Nanobody variants against a bacterial YdhG-like protein

The target is a bacterial YdhG-like domain-containing protein.

Target sequence: MEVNEFMQKLEHPLKAEVEALRKIIREADPKIAERVKWNAPSYYYKLDMAAFNLRQTKFVQLILIFPKGLIKDTSGLLLGDWKDRREARFANMEEVRAKAPALKKVVREWVKLVEQTC

Starting nanobody, numbered sequentially rather than by an antibody scheme: EVQLVESGGGVVQPGRSLRLSCAASGFTFDEYEMHWVRQAPGKGLEWIGNIFPFGGTDYNPSLKSLVTISRDDSTNTLYLQMNSLRAEDTAIYYCARKQFIDFNTSRLYWGKGTLVTVSS

A model of the two together, with the target as the first chain:
């Protein structure tokens, strides 16, 4: 299933924010590909990088996966204390815009790390 | 329907190695983290370790040097390699799946288990 088709059928209170985040992630680095995985838009380059968790409806939840090591983040974007996963949260469009630079930086550093170790 | 079927159990001599398998069906295997858990007679559940969809593993520190977990997503099979088996490793061994992306839930889906008996 293409992600655009998935999104057309999606019922989510923050759908506009998900669409904006899709654009932000894809614009961060052209090597990032998009697919439907985990019943959501998901992002990868050689390894899985991120997926939305659309069961969460109070905010947009993006799960980031760090198989080649955690990335330093001083902005507060990346939440949690798991060994190799973090989450980012976006409650509205204002937060999407405000956090976009930090998200793009994390994506670019993630790609760089995968290229160095894959 | 979701199925997890463990195999490879049986009676084995101390000091030997054993590989258990868990055949998975009824779900998209490469989307789930998989776990091995055991229960010795008269004891509680003991977590052995897990393996993530991307292949990373975590182990119970007390078992880390004795076990290796692997997965083959092309055959939907989870493996547990156990080395230098001791009588205290006698247990029912279970595989379990856990939703990876939604880590707000801790719910596991369990297999039926396979008995390993380490005995002379």
């Amino acid at each position: 299933m293409e992600v655009n088709e998935f999104m057309q059928k999606l019922e989510h209170p923050l759908k506009a924010e998900v669409e904006a985040l899709r654009k932000i992630i894809r614009e961060a680095d052209p090597k990032i590909a998009e697919r439907v995985k985990w019943n959501a838009p998901s992002y990868y380059y050689k390894l899985d990088m991120a997926a939305f968790n659309l069961r969460q409806t109070k905010f947009v939840q993006l799960i980031l996966i760090f198989p080649k090591g955690l990335i330093k983040d001083t902005s507060g974007l990346l939440l949690g204390d798991w060994k190799d996963r973090r989450e980012a949260r976006f409650a509205n469009m204002e937060e999407v815009r405000a956090k976009a630079p930090a998200l793009k930086k994390v994506v670019r550093e993630w790609v760089k790390l995968v290229e160095q170790t894959c | 329907e979701v199925q997890l079927v463990e195999s490879g159990g049986g009676v084995v001599q101390p000091g030997r190695s054993l590989r258990l398998s868990c055949a998975a069906s009824g779900f998209t295997f490469d989307e789930y983290e998989m776990h091995w858990v055991r229960q010795a007679p008269g004891k509680g559940l003991e977590w052995i370790g897990n393996i993530f969809p991307f292949g990373g593993t975590d182990y119970n520190p007390s078992l880390k040097s004795l076990v290796t977990i692997s997965r083959d997503d092309s055959t939907n099979t989870l493996y547990l390699q156990m080395n230098s088996l001791r009588a205290e490793d006698t247990a029912i061994y279970y595989c379990a799946r856990k939703q990876f992306i939604d880590f707000n839930t801790s719910r596991l889906y369990w297999g039926k288990g396979t008995l390993v008996t380490v005995s002379s």

The structures here are predicted, and every verdict on binding is computed from their interfaces rather than measured.

1. The first round changes F100→L in the binder's CDR3, and the variant is expected to be a weaker binder than the start. F100 rests against the target's W38 and R85, whereas the leucine version cannot be placed on the target with confidence. Leucine is still hydrophobic, but it lacks the flat aromatic face that probably suits a neighboring tryptophan and arginine. The start remains the current lead.

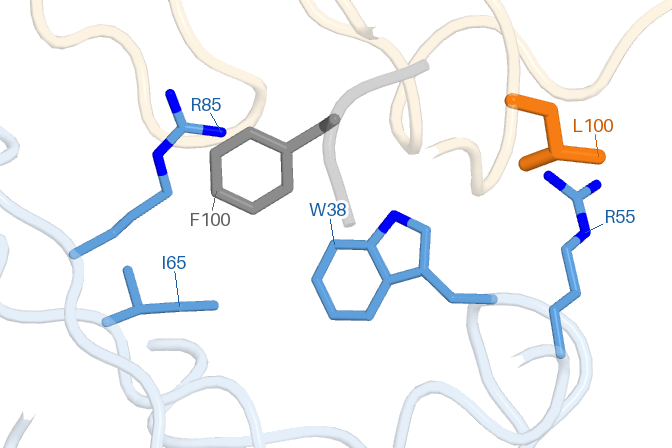
F100→L, overlaid on the earlier pose near target W38, R55, I65 and R85, with the old side chain gray, the new one orange and target residues blue. Throughout, dashed lines are the polar contacts of just the one model drawn; the description keeps to bonds found in a majority of the models.

2. D102→G, also in CDR3, is predicted to weaken binding. The aspartate lies against two target loop residues, forming a hydrogen bond with N53 and a salt bridge with R55. Glycine has no side chain for either job and makes a backbone more flexible, both plausible reasons why no reliable pose emerges. D102 stays.

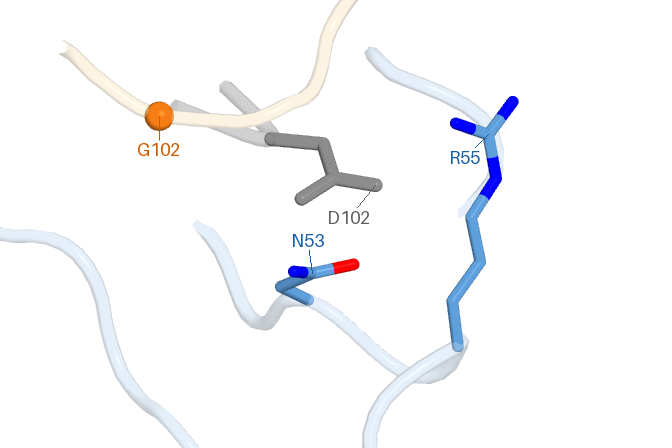
D102→G on the earlier pose, beside target N53 and R55.

3. With F103→Q, one step further along CDR3, predicted binding is reduced. F103 sits against the target's I63, W82 and R85, which offer considerable nonpolar surface, including the arginine's carbon stem. Glutamine's amide would probably give up water there for little return, although the variant's placement is too uncertain to show this. The change is dropped.

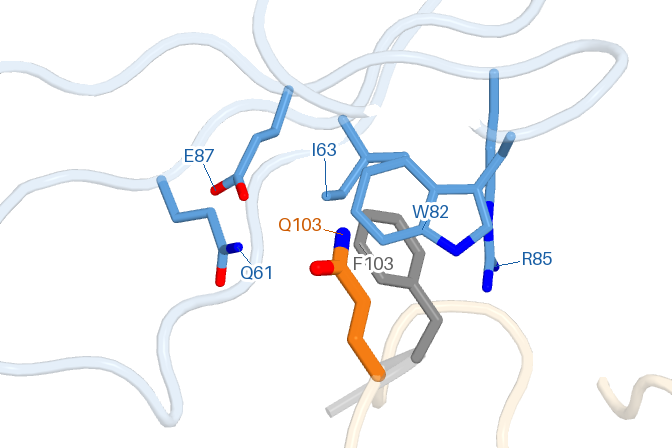
F103→Q among target Q61, I63, W82, R85 and E87.

4. This round tries D102→Q, giving what is expected to be a weaker binder with no dependable pose. Unlike glycine, glutamine could still form a hydrogen bond to the target's N53, but it is longer than aspartate and has no charge to pair with R55. Together, the two replacements suggest that a short acidic side chain suits this spot, and D102 is kept.

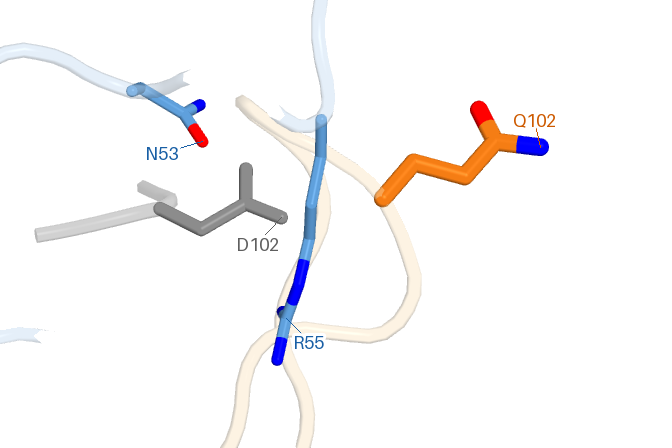
D102→Q superimposed on the earlier pose, with target N53 and R55.

5. F103→L is predicted to strengthen binding greatly. Leucine keeps the phenylalanine's contacts with the target's I63, W82 and R85 and adds one with E87. A smaller, branched hydrophobic group may settle into this patch more easily than a rigid ring. Notice that the same swap went the other way at binder position 100: a side chain's value depends on its surroundings. This variant becomes the current lead.

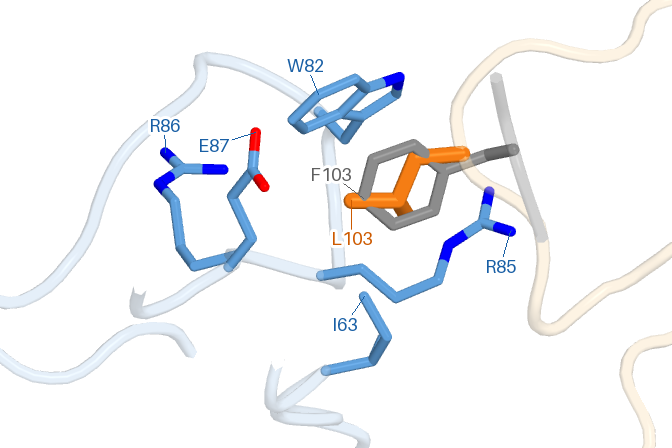
F103→L with target I63, W82, R85, R86 and E87.

6. Three changes arrive together, F54→D in CDR2 with F100→I and L103→F in CDR3, and predicted binding is sharply reduced. In the current lead, F54 touches the target's I65 and P67, while F100 meets W38, I65 and R85 and makes a backbone hydrogen bond to R85. The variant, which has no trustworthy pose, removes both rings and undoes round 5. Any of these could contribute, and none is carried forward.

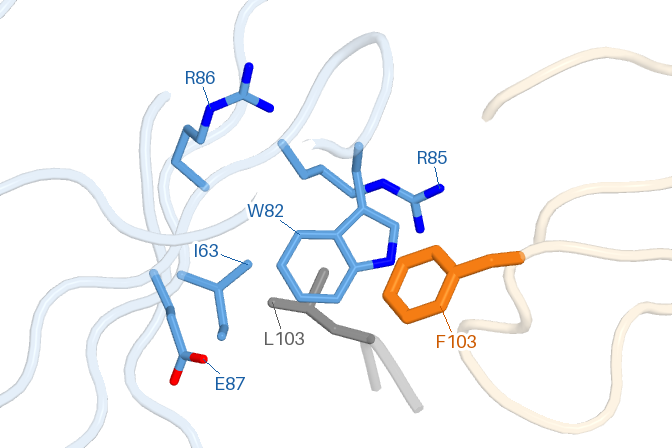
L103→F on the earlier pose, near target I63, W82, R85 and E87.

7. After G56→D in CDR2, predicted binding is essentially unchanged. The glycine has no consistent contact with the target, and the aspartate only grazes the target's P67. The position seems to lie at the rim of the interface, where a charge can stay in water at little cost or benefit. The current lead keeps G56.

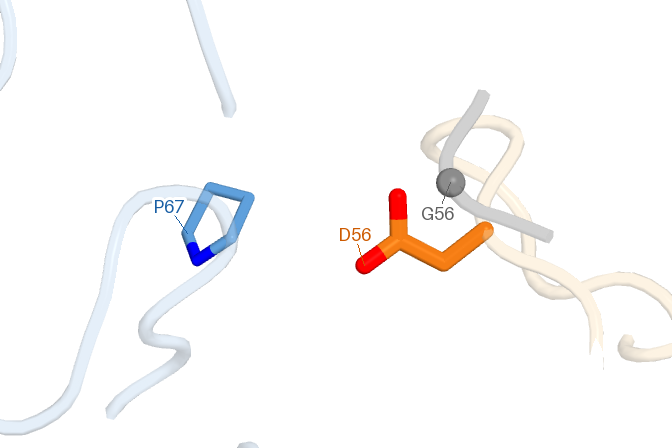
G56→D next to target P67.

8. Combining F52→I in CDR2 with D102→L and L103→A is predicted to weaken binding severely, and leaves the binder's placement unresolved. F52 only brushes the target's D84 and R85, so the other changes are the likelier causes. Leucine cannot replace D102's salt bridge to target R55, and alanine is probably too short to fill L103's place against I63 and W82. The effects cannot be separated, and the current lead stands.

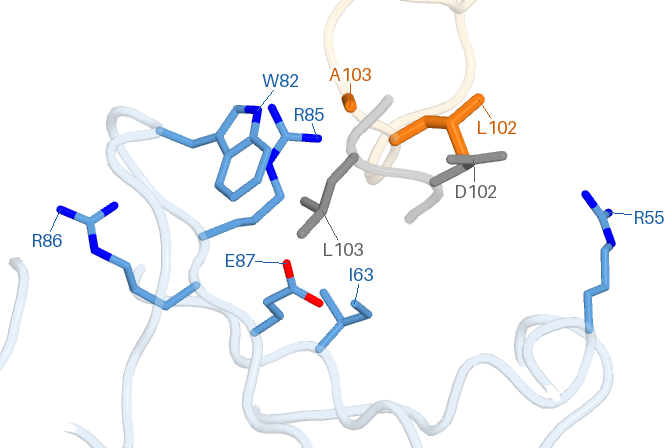
L103→A and D102→L on the earlier pose, with target R55, I63, W82, R85 and E87.

9. The variant carrying F54→M, F100→N and I101→F is expected to be a much weaker binder. In the current lead, I101 of CDR3 nestles against the target's W38, A51 and I63, where phenylalanine may be too bulky. The other changes remove the two rings that lie against target I65. No convincing complex is predicted, so these explanations remain tentative, and all three changes are discarded.

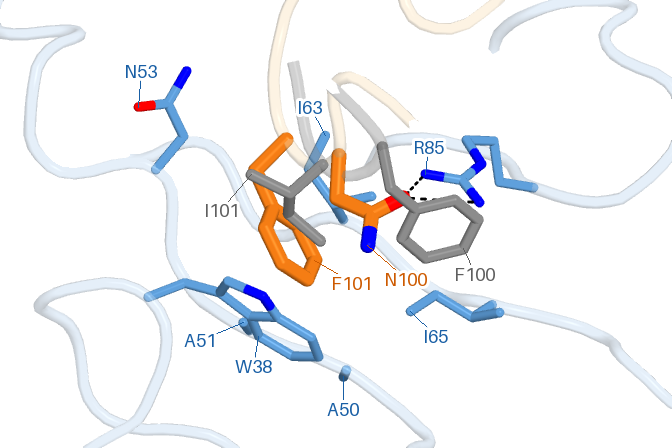
I101→F and F100→N among target W38, A51, I63, I65 and R85.

10. Predicted binding is reduced by E31→Q in CDR1. Both residues lie against the target's K37 and W38 and make the same backbone-involving hydrogen bonds with W38, so the local contacts do not explain the result. Losing a negative charge near K37 may matter, as may the loss elsewhere of the contact between binder L103 and target E87. E31 is retained.

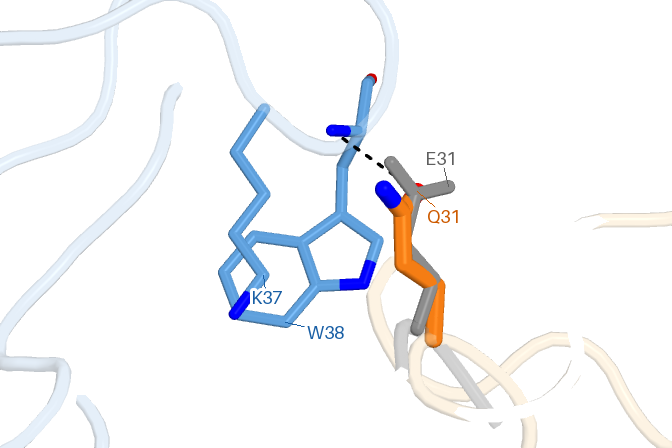
E31→Q beside target K37 and W38.

11. With F100→Y, predicted binding is greatly improved. Tyrosine preserves the ring's contacts with the target's W38, I65 and R85, along with the backbone hydrogen bond to R85. It also reaches target D84 and forms a hydrogen bond with it. Since the two side chains differ only by a hydroxyl, that bond is the likely source of the gain. Y100 joins L103 in the current lead.

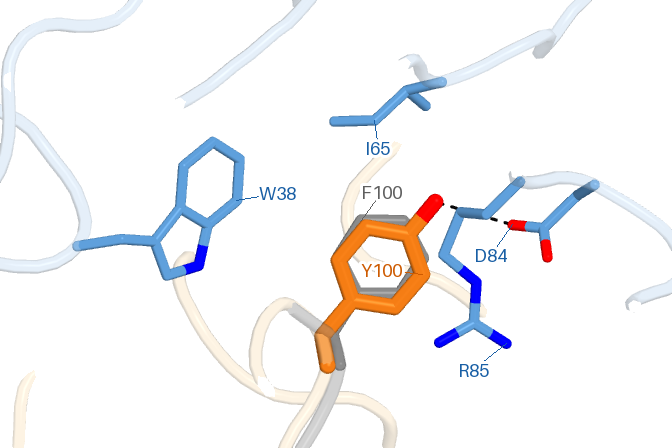
F100→Y with target W38, I65, D84 and R85.

12. Q99→D in CDR3 is predicted to weaken binding. The glutamine has no lasting target contact, while the aspartate gains a salt bridge to the target's R55, so the contacts alone would suggest the opposite outcome. Perhaps the new pairing does not repay the cost of pulling a charge out of water, especially with binder D102 nearby. The current lead keeps Q99.

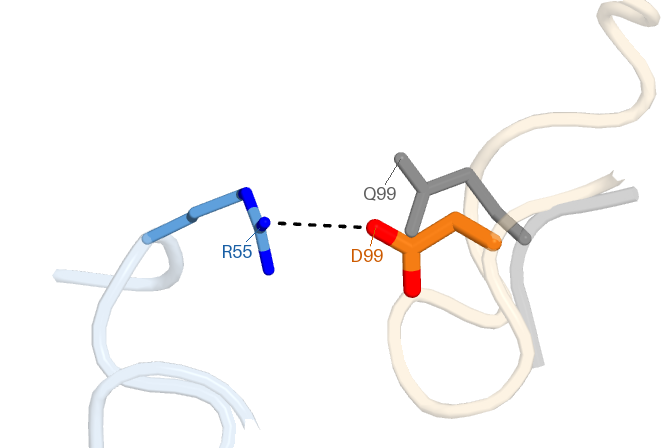
Q99→D next to target R55.

13. Making E31→Q, Y100→G and L103→M at once yields what is expected to be a far weaker binder, with no well-defined pose. Glycine removes both the ring against the target's W38, I65 and R85 and the hydroxyl that can bond to D84, making it the main suspect. However, E31→Q is already unfavorable alone, and methionine's fit against target I63 and W82 is unknown. The set is rejected.

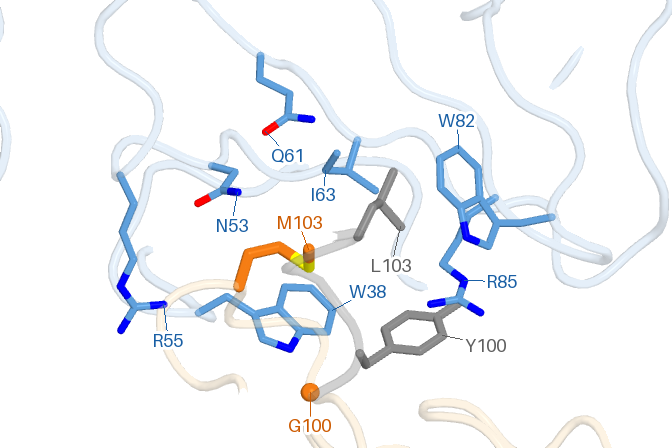
L103→M and Y100→G on the earlier pose, near target W38, I63, W82 and R85.

14. Together, F52→D, Q99→D and L103→V produce what is expected to be a stronger binder. D99 forms its salt bridge to the target's R55, and valine holds on to I63 and W82 while giving up R85 and E87. D52 replaces a ring that touched target D84 with a like charge close to it, normally a liability. Elsewhere, binder F54 trades the target's P67 and D84 for W38 and D48, and binder I101 gains contact with N53. This repacking may outweigh the local costs, but no single change can take the credit, particularly as Q99→D is unfavorable alone. All three enter the current lead.

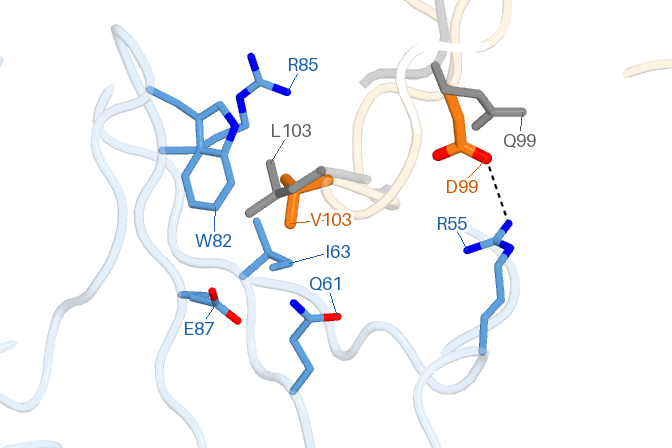
L103→V and Q99→D with target R55, I63, W82, R85 and E87.

15. I101→K is predicted to weaken binding drastically. Isoleucine fits against the target's W38, A51, N53 and I63, whereas lysine finds no stable partner and the binder adopts a different pose. This largely nonpolar site has no acidic group to offset a buried positive charge, which probably explains the displacement. I101 stays.

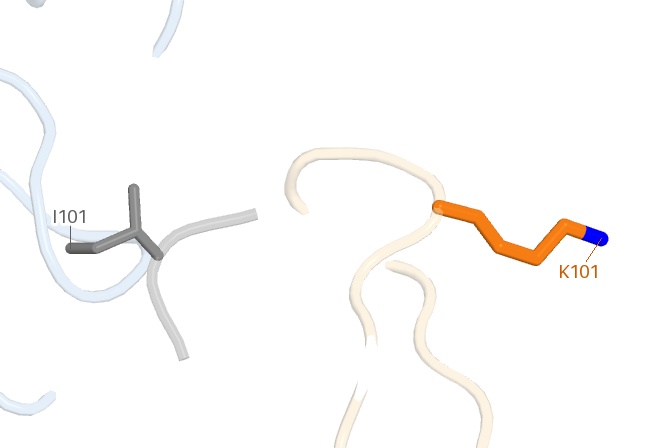
I101→K with the old binder overlaid on the new pose, and no target residue near enough to draw.

16. Predicted binding is much reduced when D58→R in CDR2 accompanies Y100→F and I101→L. D58 only skims the target's K83, and arginine makes no regular contact. F100 keeps the ring contacts but loses the hydrogen bond to target D84, reversing round 11. L101 has the same neighbors as isoleucine and adds a backbone hydrogen bond to target N53, yet binder D102 no longer packs against N53 and R55. The missing hydroxyl and looser packing are both plausible causes, and the current lead is retained.

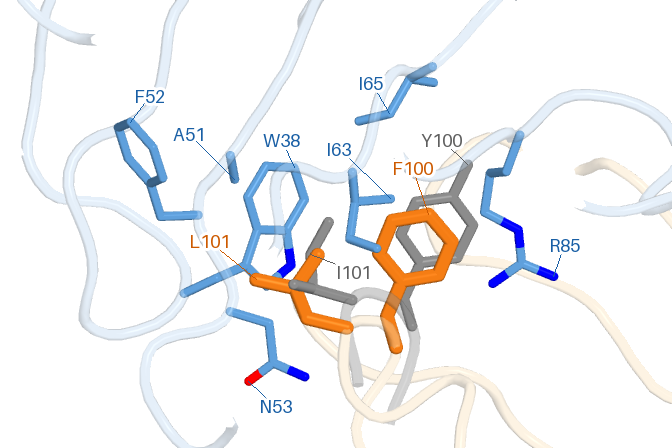
I101→L and Y100→F among target W38, A51, N53, I63, I65 and R85.

17. A design with F54→H, D102→L and, further along CDR3, N104→L is expected to be a much weaker binder. In the current lead, D102 bonds to the target's N53 and R55, and N104 forms a hydrogen bond with Q61; leucine side chains can do neither. Histidine also offers a smaller, more polar ring where F54 meets target W38, D48 and I65. With no credible pose, the loss cannot be apportioned, and the changes are set aside.

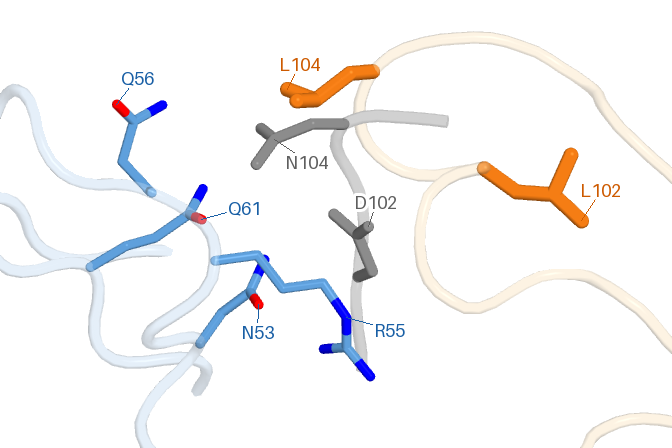
N104→L and D102→L on the earlier pose, with target N53, R55, Q56 and Q61.

18. Reversing a charge with D99→K is predicted to weaken binding greatly. Aspartate pairs with the target's R55, whereas lysine would bring another positive charge toward it, and the variant cannot be positioned reliably. Because neutral glutamine serves well here in earlier designs, repulsion may matter more than the lost salt bridge. D99 is kept.

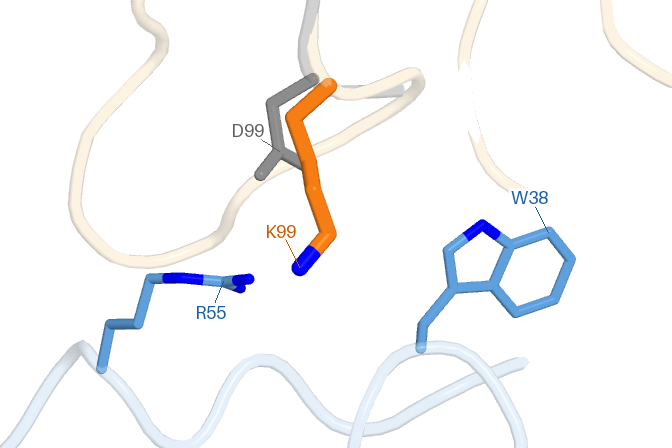
D99→K on the earlier pose, near target W38 and R55.

The best design overall comes from round 14. It differs from the start by F52→D, Q99→D, F100→Y and F103→V, has a confidently predicted interface, and is expected to be a far stronger binder.

Final sequence: EVQLVESGGGVVQPGRSLRLSCAASGFTFDEYEMHWVRQAPGKGLEWIGNIDPFGGTDYNPSLKSLVTISRDDSTNTLYLQMNSLRAEDTAIYYCARKDYIDVNTSRLYWGKGTLVTVSS

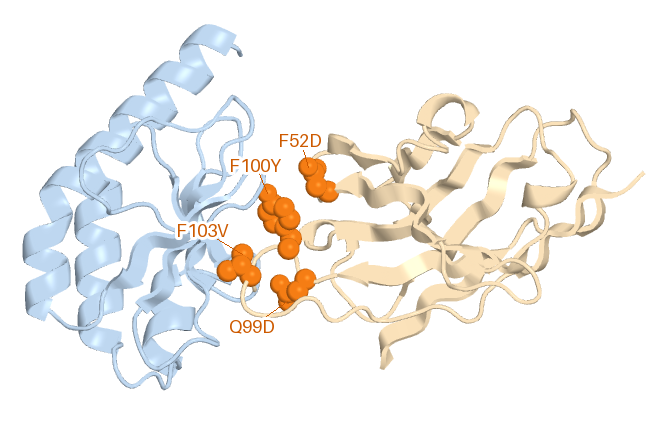
The whole final complex, with the target pale blue, the binder pale orange and the side chains that differ from the start shown as orange spheres.

Against this target, the predictions favor a binder whose CDR3 positions 100 to 103 carry the interface. Position 100 does best with tyrosine, which lays a ring against the target's W38, I65 and R85 and bonds to D84. Position 101 suits a compact hydrophobic residue, isoleucine, against target W38, A51 and I63. Position 102 favors aspartate for target N53 and R55. Position 103 prefers a branched aliphatic group against target I63 and W82, with leucine supported by a single change and valine only in combination.

Around this core, the favored binder keeps E31 beside the target's K37 and W38, F54 against I65, and N104 bonded to Q61, although F54 and N104 are never varied alone. The binder's D52 and D99 are supported only as a set with V103, so neither should be assumed helpful by itself. The predictions argue against lysine at 99 or 101, losing the ring or hydroxyl at 100, removing the acid at 31 or 102, and placing glutamine or phenylalanine at 103.